# Mutations in an antibody Fv directed at a Bacillales methyltransferase

The target is a methyltransferase from Bacillales, possibly a single domain of it.

Target sequence: MARKISLYVDVPAVGQTLNFLVPGSMKVGNIIDLIVKIIHEEFHGIQAKKRGLMLVDTKNKVILNKNFNCLELDIHDGSNLMLM

Starting Fv, numbered sequentially along each chain: VH: EVQLQESGPSLVKPSQTLSLTCSVTGDSISVDMLSWIRKFPGNKLEYMGYILDDDSTNYHPSLKSRISITRDTSKNQYYLQLNSVTTEDTATYYCASNGGSVWGAGTTVTVSS VL: DIVLTQSPATLSVTPGDSVSLSCRASQSVEGYLHWYQQKSHESPRLLIKYASNLESGIPSRFSGSGSGTDFTLSINSVETEDFGMYFCQQRYQYPFTFGGGTKLEIK

Modelled complex:
Amino acid sequence: MARKISLYVDVPAVGQTLNFLVPGSMKVGNIIDLIVKIIHEEFHGIQAKKRGLMLVDTKNKVILNKNFNCLELDIHDGSNLMLM
Amino acid sequence: EVQLQESGPSLVKPSQTLSLTCSVTGDSISVDMLSWIRKFPGNKLEYMGYILDDDSTNYHPSLKSRISITRDTSKNQYYLQLNSVTTEDTATYYCASNGGSVWGAGTTVTVSS
Amino acid sequence: DIVLTQSPATLSVTPGDSVSLSCRASQSVEGYLHWYQQKSHESPRLLIKYASNLESGIPSRFSGSGSGTDFTLSINSVETEDFGMYFCQQRYQYPFTFGGGTKLEIK
């Protein structure tokens, strides 16, 4: 059974840091889609951009490749990310 | 801490299957991704592939038809199987965890008649 | 496949010298370049990930820089335990590939 990892994602568009529990094998592109869906559902009246969004690892200063999963990118429990 | 140790035969004949084991000791729960890498004579390194904690795998395209990476979580062991070997598969084989943070000591395999 | 070209192939230095090792990629790997050290009769050791992020336990005399296609590993004041092989690796695109290595040796 695959473990889930806890991610902290700073989302400037809504002025909040959100916490997500995702499988390590989940691709970054799908994580972005999940965040956009949650923003749409939780923050009515705020339109998150659907295209051009990037997930950034702020400690390592790298834009995360949408086609890679968290484990390939060495992302662990408590990683600090930013959606921009 | 995590320790990795490769084991298996040091000599394999051409056309046979090379089978290696990577044994994990210490904090084995922290291993989410296990990779196999080999080093050829002449110091050339090749990333062979990985297995994740959901058993999904990814293999080097040139090896895809003859490689298998598997695991047994009850034994904390990972396995490399390489079919139909030739002398060009002579190398030192390593397992490595989580993006290369920990490597095994390596095991040298010679493919020869 | 992305080809990584390391230069020089061999670098002969005296302990105390400062050195730079080059890794050039055949196409952009953005920041997805990692550095390993391998001493004689040892397994590789991860030094730097994502071009510039020093791994825990690695001495601060090691540093990395670059992005895109041109990357440098620097060692400030080489120590006797630093002699060995240095490899770069890209994890930007499958298959992940390594450079041919630079041998750092005493002279």

All structures and binding effects described here are computed predictions, not laboratory measurements.

## VL Y32F/F96Y

VL Y32F/F96Y is predicted to weaken binding greatly. In the starting design, the first baseline, VL Y32 in CDR-L1 packs against target V62, N65 and L73 and hydrogen-bonds to the backbone of I63 and N65. VL F96 in CDR-L3 rests on target F68. The mutant cannot be placed reliably on the target. Losing the Y32 hydroxyl is a plausible cause, though F96Y may contribute.

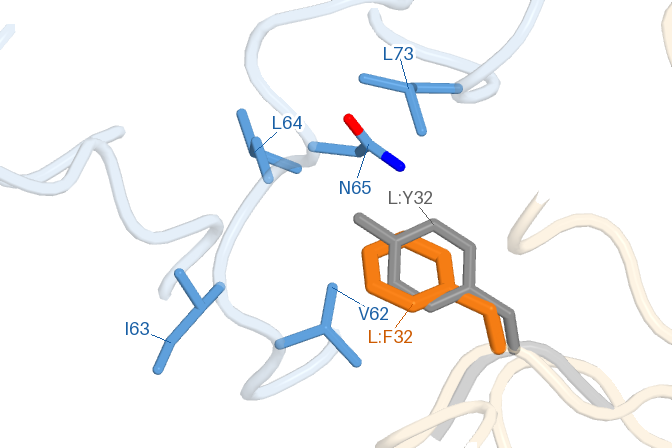
VL Y32F beside target V62, I63, L64, N65 and L73, with the old side chain gray, the new one orange and target residues blue. Here and below, any dashes link polar atoms that lie close in one sampled model; the text counts only contacts that most of the models share.

## VL E30S

VL E30S is expected to hurt binding. Neither residue at this CDR-L1 position holds a steady target contact, so any effect is probably indirect. Elsewhere, VL Y32 loses its packing against target V62, and VL N53 its hydrogen bond to the target N60 backbone.

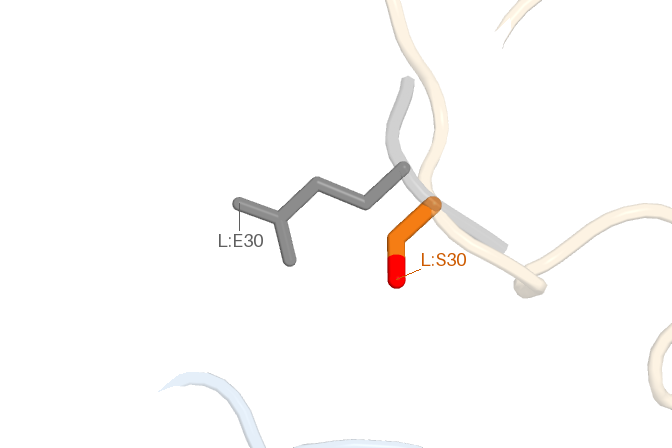
VL E30S, with no target residue near enough to draw.

## VH I29S/VL F96W

VH I29S/VL F96W is predicted to strengthen binding and becomes the baseline. In CDR-H1, VH I29 has no persistent target contact, and serine only grazes target R3. At VL 96, packing shifts from target F68 to E72. The larger indole may fill this space better, but the two contributions cannot be separated.

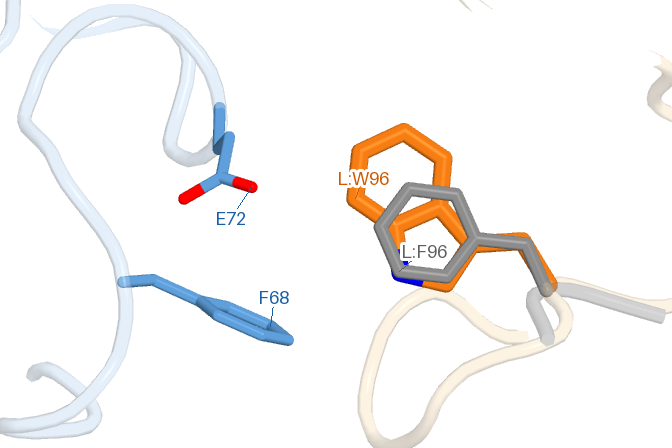
VL F96W with target F68 and E72.

## VH N98L/VL Y50F

For VH N98L/VL Y50F, the predicted effect is strongly negative. VH 98 in CDR-H3 trades packing on target H76 for E72. VL F50 in CDR-L2 keeps contact with target N60 and V62 and adds packing on L73 and D74, but lacks the hydroxyl that bonds to the L73 backbone. VH D32 and L52 also release target L71, and VL Y32 releases V62. The added packing apparently cannot offset these losses.

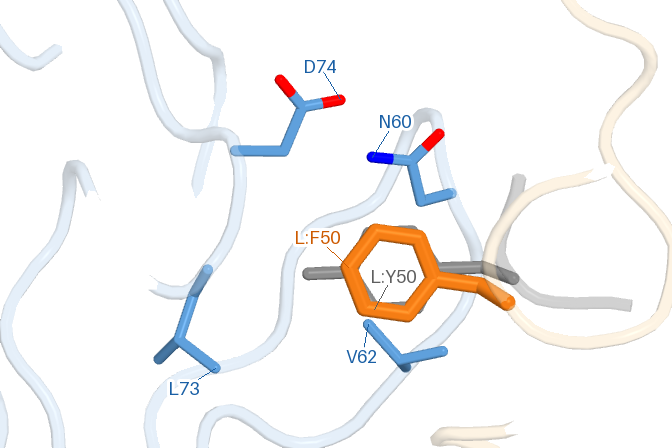
VL Y50F with target N60, V62, L73 and D74.

## VL R91Y

VL R91Y is expected to be a much weaker binder. The CDR-L3 arginine only brushes target F68 and E72, yet the mutant has no dependable binding pose. Such light contacts do not explain this; the arginine may support neighbouring loops or complement the charge of E72.

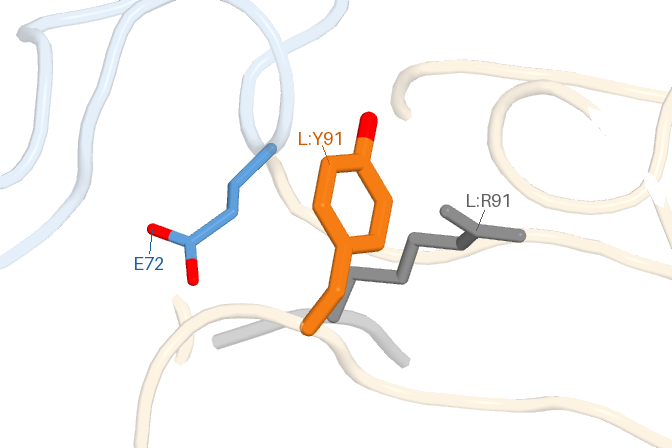
VL R91Y with target E72.

## VH D54L/VL N53Q

VH D54L/VL N53Q is predicted to weaken binding sharply. In CDR-H2, leucine exchanges the aspartate's hydrogen bond to target S25 for packing on M1 and A2. In CDR-L2, the longer glutamine still lies against target N60 but no longer hydrogen-bonds to it. Both lost bonds may matter, despite a new one from VH D53 to the target R3 backbone.

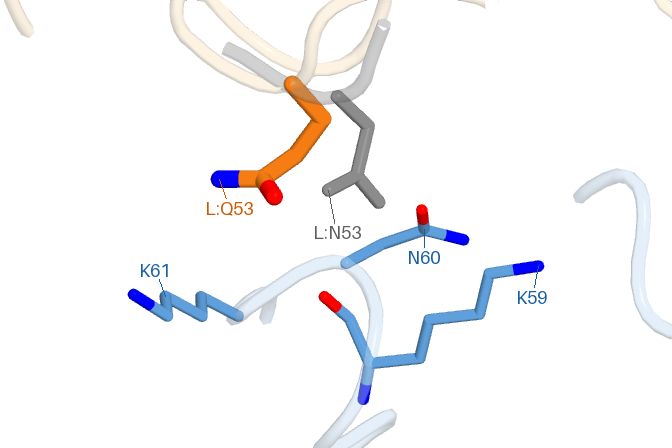
VL N53Q with target K59, N60 and K61.

## VL Y32T/K49Y

The predicted effect of VL Y32T/K49Y is large and negative, and no reliable pose emerges. Threonine is probably too short to reach the target I63 and N65 backbone as VL Y32 does. Tyrosine at framework position VL 49 cannot reproduce the lysine's salt bridge to target D74. Either change could be responsible.

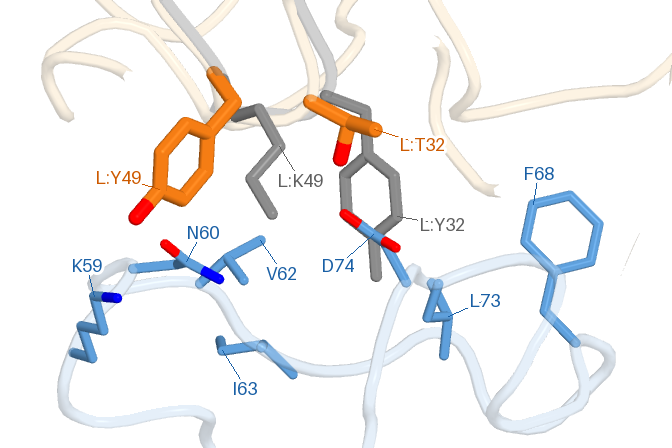
VL Y32T/K49Y laid onto the earlier design's pose, with target K59, N60, V62, I63, F68, L73 and D74.

## VL Y32E

VL Y32E is expected to hurt binding severely. The tyrosine's packing and backbone hydrogen bonds give way to glancing contacts with target I63, N65 and F68, and VL N53 stops packing on target N60. A flexible carboxylate seems ill suited to a site combining hydrophobic side chains with exposed backbone.

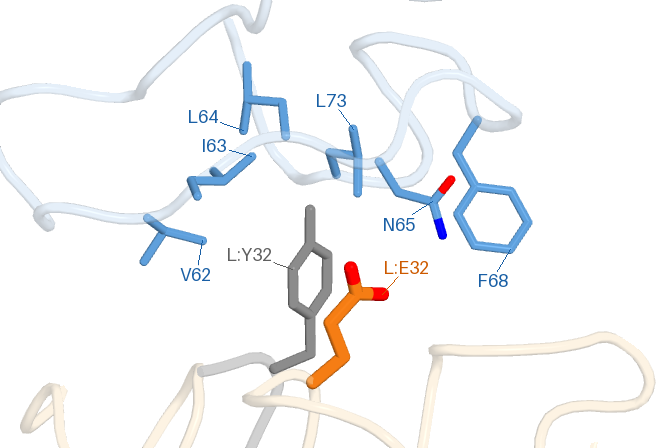
VL Y32E with target V62, I63, L64, N65, F68 and L73.

## VH Y50K/G99R/VL Q93F

VH Y50K/G99R/VL Q93F is predicted to weaken binding substantially. VH K50 in CDR-H2 replaces a hydrogen bond to target E72 with a salt bridge. VH R99 in CDR-H3 replaces the glycine's backbone bond to target D74 with a salt bridge, packs on E72 and D74, and bonds to the L71 backbone. VL 93 loses a faint contact with target F68.

Although VL Y92 gains packing on target N65, packing on L71, V62 and N60 by VH L52, VL Y32 and VL N53 disappears. Accommodating the long charged side chains may disturb the surrounding fit.

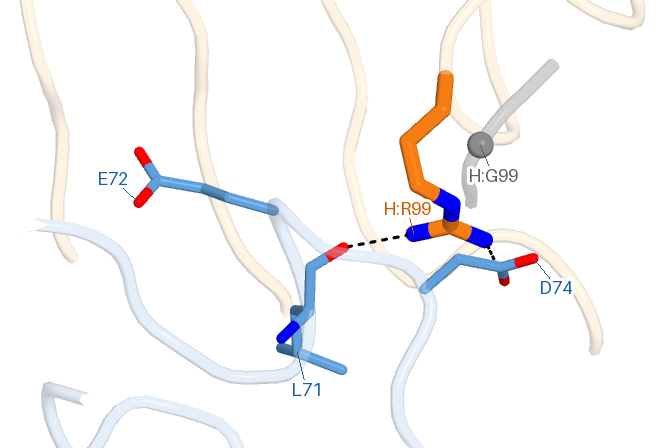
VH G99R with target L71, E72 and D74.

## VH N98S

VH N98S is predicted to leave binding about unchanged, and the baseline keeps asparagine. Packing against target H76 gives way to a marginal contact with D74, suggesting that the H76 contact contributes little.

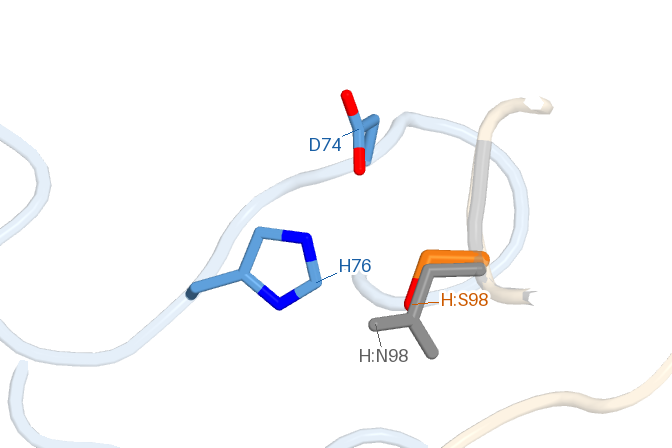
VH N98S with target D74 and H76.

## VH L52Y/G99I

VH L52Y/G99I is expected to be a far weaker binder. Tyrosine at VH 52 in CDR-H2 preserves packing on target S25 and L71 and adds packing and a hydrogen bond with N69. VH I99 lies against target D74 but loses the glycine's backbone hydrogen bond. As with G99R, a large side chain may be unwelcome here, although neither mutation is tested alone.

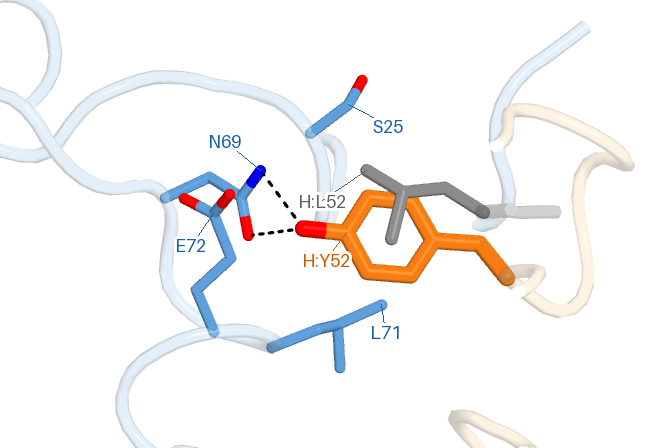
VH L52Y with target S25, N69, L71 and E72.

## VL Y32M

VL Y32M is predicted to weaken binding. Methionine makes only slight contact with target V62 and L73 and loses the bonds to the I63 and N65 backbone. It appears better tolerated than glutamate, perhaps because it is hydrophobic, but it supplies neither ring nor hydroxyl.

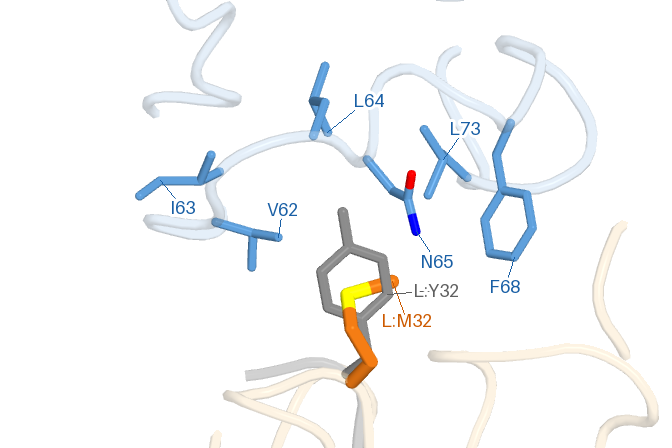
VL Y32M with target V62, I63, L64, N65, F68 and L73.

## VL Y94L

VL Y94L is expected to help binding and is carried into the baseline. This CDR-L3 tyrosine, which bonds to target E72 in the starting design, by now only skims target F68. Leucine packs against that ring, and VH L52 gains packing on target E72. A compact nonpolar side chain appears to fit the exposed phenylalanine better.

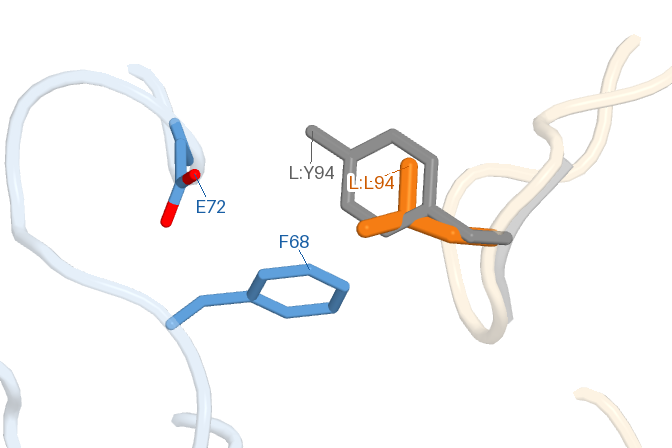
VL Y94L with target F68 and E72.

## VH Y50I/N98G/VL Y32D

For VH Y50I/N98G/VL Y32D, the predicted effect is heavily negative, leaving no trustworthy pose. The mutations remove the side chains that hydrogen-bond to target E72, pack on H76, and engage the I63 and N65 backbone, respectively. The earlier VL 32 mutants make Y32D a likely contributor, though its share is unknown.

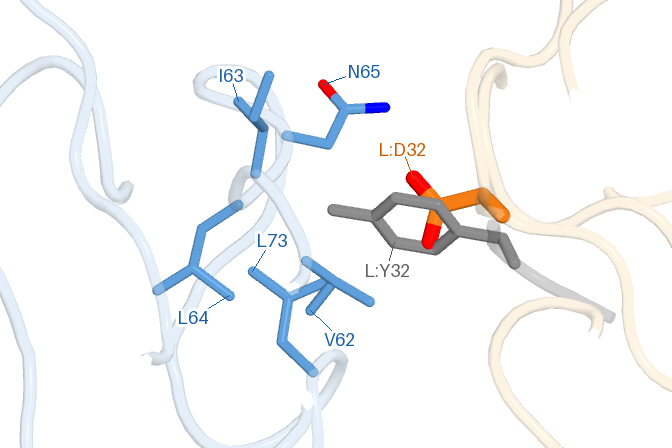
VL Y32D with target V62, I63, L64, N65 and L73.

## VL N53W/Y92D

VL N53W/Y92D is expected to hurt binding considerably. VL W53 gives up the asparagine's packing on target N60 and its bond to that residue's backbone, and leans on K59 instead. VL D92 in CDR-L3 retains the main-chain hydrogen bond to target N65. The visible loss thus lies at VL 53, but the added charge at VL 92 could also matter.

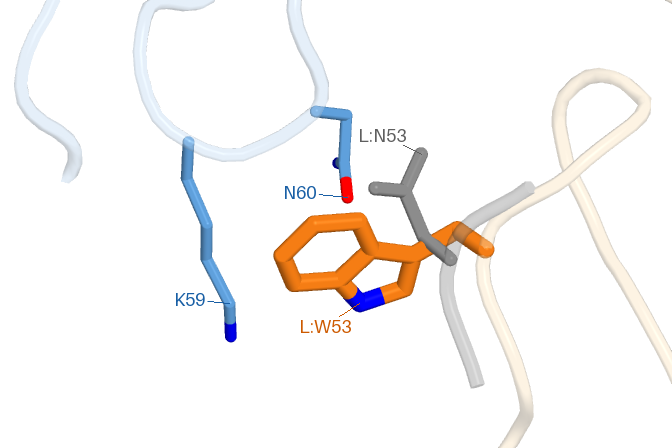
VL N53W with target K59 and N60.

## VH D54Y/N58Y/VL N53T

VH D54Y/N58Y/VL N53T is predicted to strengthen binding, and all three mutations join the baseline. VH D54 packs on target A2 and hydrogen-bonds to S25, whereas tyrosine spans A2, S25 and L71 and bonds to N69. VH 58 in CDR-H2 has no steady target contact before or after. VL T53 gives up the packing and backbone bond at target N60 but still hydrogen-bonds to that residue.

The broader reach of VH Y54 is a plausible source of the gain, though it is not isolated. The gain comes despite losing the salt bridge from VL K49 to target D74 and the packing of VL W96 on E72.

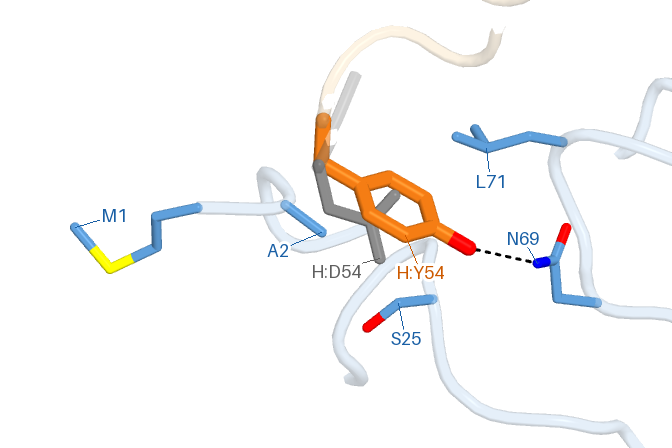
VH D54Y with target M1, A2, S25, N69 and L71.

## VH Y50K/Y54T/VL Y50W

VH Y50K/Y54T/VL Y50W is expected to be a much weaker binder. VH K50 again forms a salt bridge with target E72, while VH T54 keeps only the contact with A2. VL W50 packs on target N60, V62 and L73 but, like phenylalanine, loses the bond to the L73 backbone. VH L52 also releases target E72, and VL W96 releases F68. The salt bridge seems insufficient to replace what these tyrosines provide.

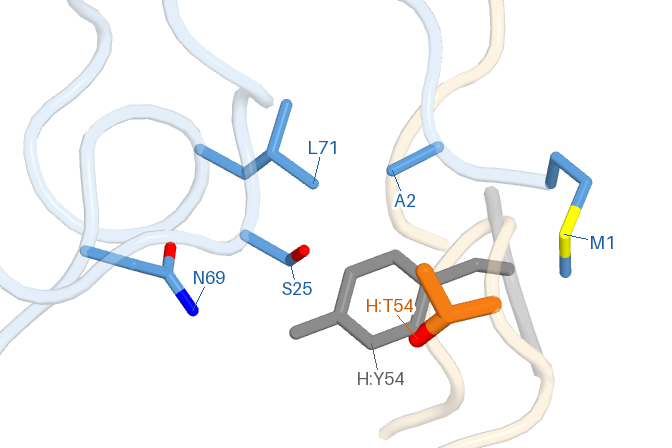
VH Y54T with target M1, A2, S25, N69 and L71.

## VL E30Y

VL E30Y has an essentially neutral predicted effect and is not retained. Glutamate only grazes target I63, and tyrosine makes no lasting contact. The contacts do not explain why tyrosine is tolerated where serine, in an earlier baseline, is not.

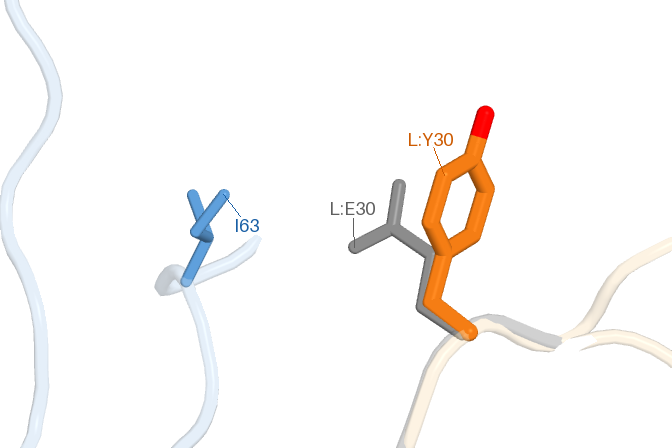
VL E30Y with target I63.

## Final design and target preferences

The best design overall carries VH I29S/D54Y/N58Y and VL N53T/Y94L/F96W. It is predicted to bind far more strongly than the starting design, with a confidently modelled interface.

Final sequence: VH: EVQLQESGPSLVKPSQTLSLTCSVTGDSSSVDMLSWIRKFPGNKLEYMGYILDYDSTYYHPSLKSRISITRDTSKNQYYLQLNSVTTEDTATYYCASNGGSVWGAGTTVTVSS VL: DIVLTQSPATLSVTPGDSVSLSCRASQSVEGYLHWYQQKSHESPRLLIKYASTLESGIPSRFSGSGSGTDFTLSINSVETEDFGMYFCQQRYQLPWTFGGGTKLEIK

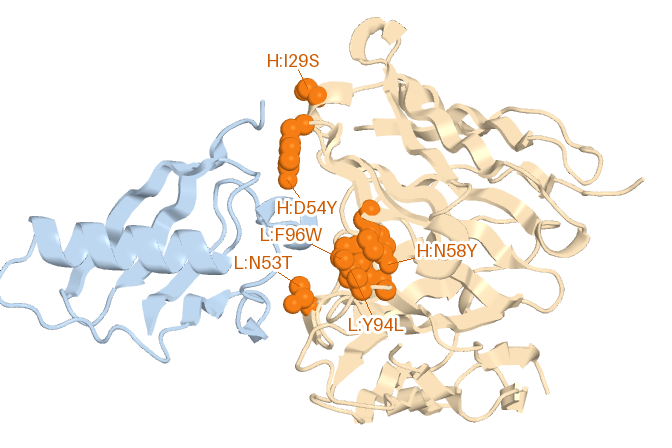
The final complex, with the target pale blue, the binder pale orange and side chains that differ from the start as orange spheres.

The predictions favor tyrosines that both pack and hydrogen-bond. The clearest case is VL Y32, against target N65, L73 and the I63 backbone: every mutant replacing it is predicted to bind more weakly. VL Y50 at the target L73 backbone, VH Y50 at E72 and VH Y54 at A2, S25, N69 and L71 follow the same pattern, though their evidence comes from combined mutations.

Around target F68, the predictions favor nonpolar packing from VL L94 and W96. Target N60 appears to suit a short polar residue at VL 53, such as threonine or asparagine. In the final model, VH D32 and D53 form salt bridges with target R3, VH D32 and L52 cover L71, and the VL Y92 backbone bonds to target N65.

The predictions argue against replacing VL R91 with tyrosine or VL E30 with serine, despite their scant contacts. Less certainly, they disfavor large side chains at VH 99 or VL 53 and lysine at VH 50. Above all, they favor preserving the tyrosines' hydrogen bonds over trading them for extra packing or new salt bridges.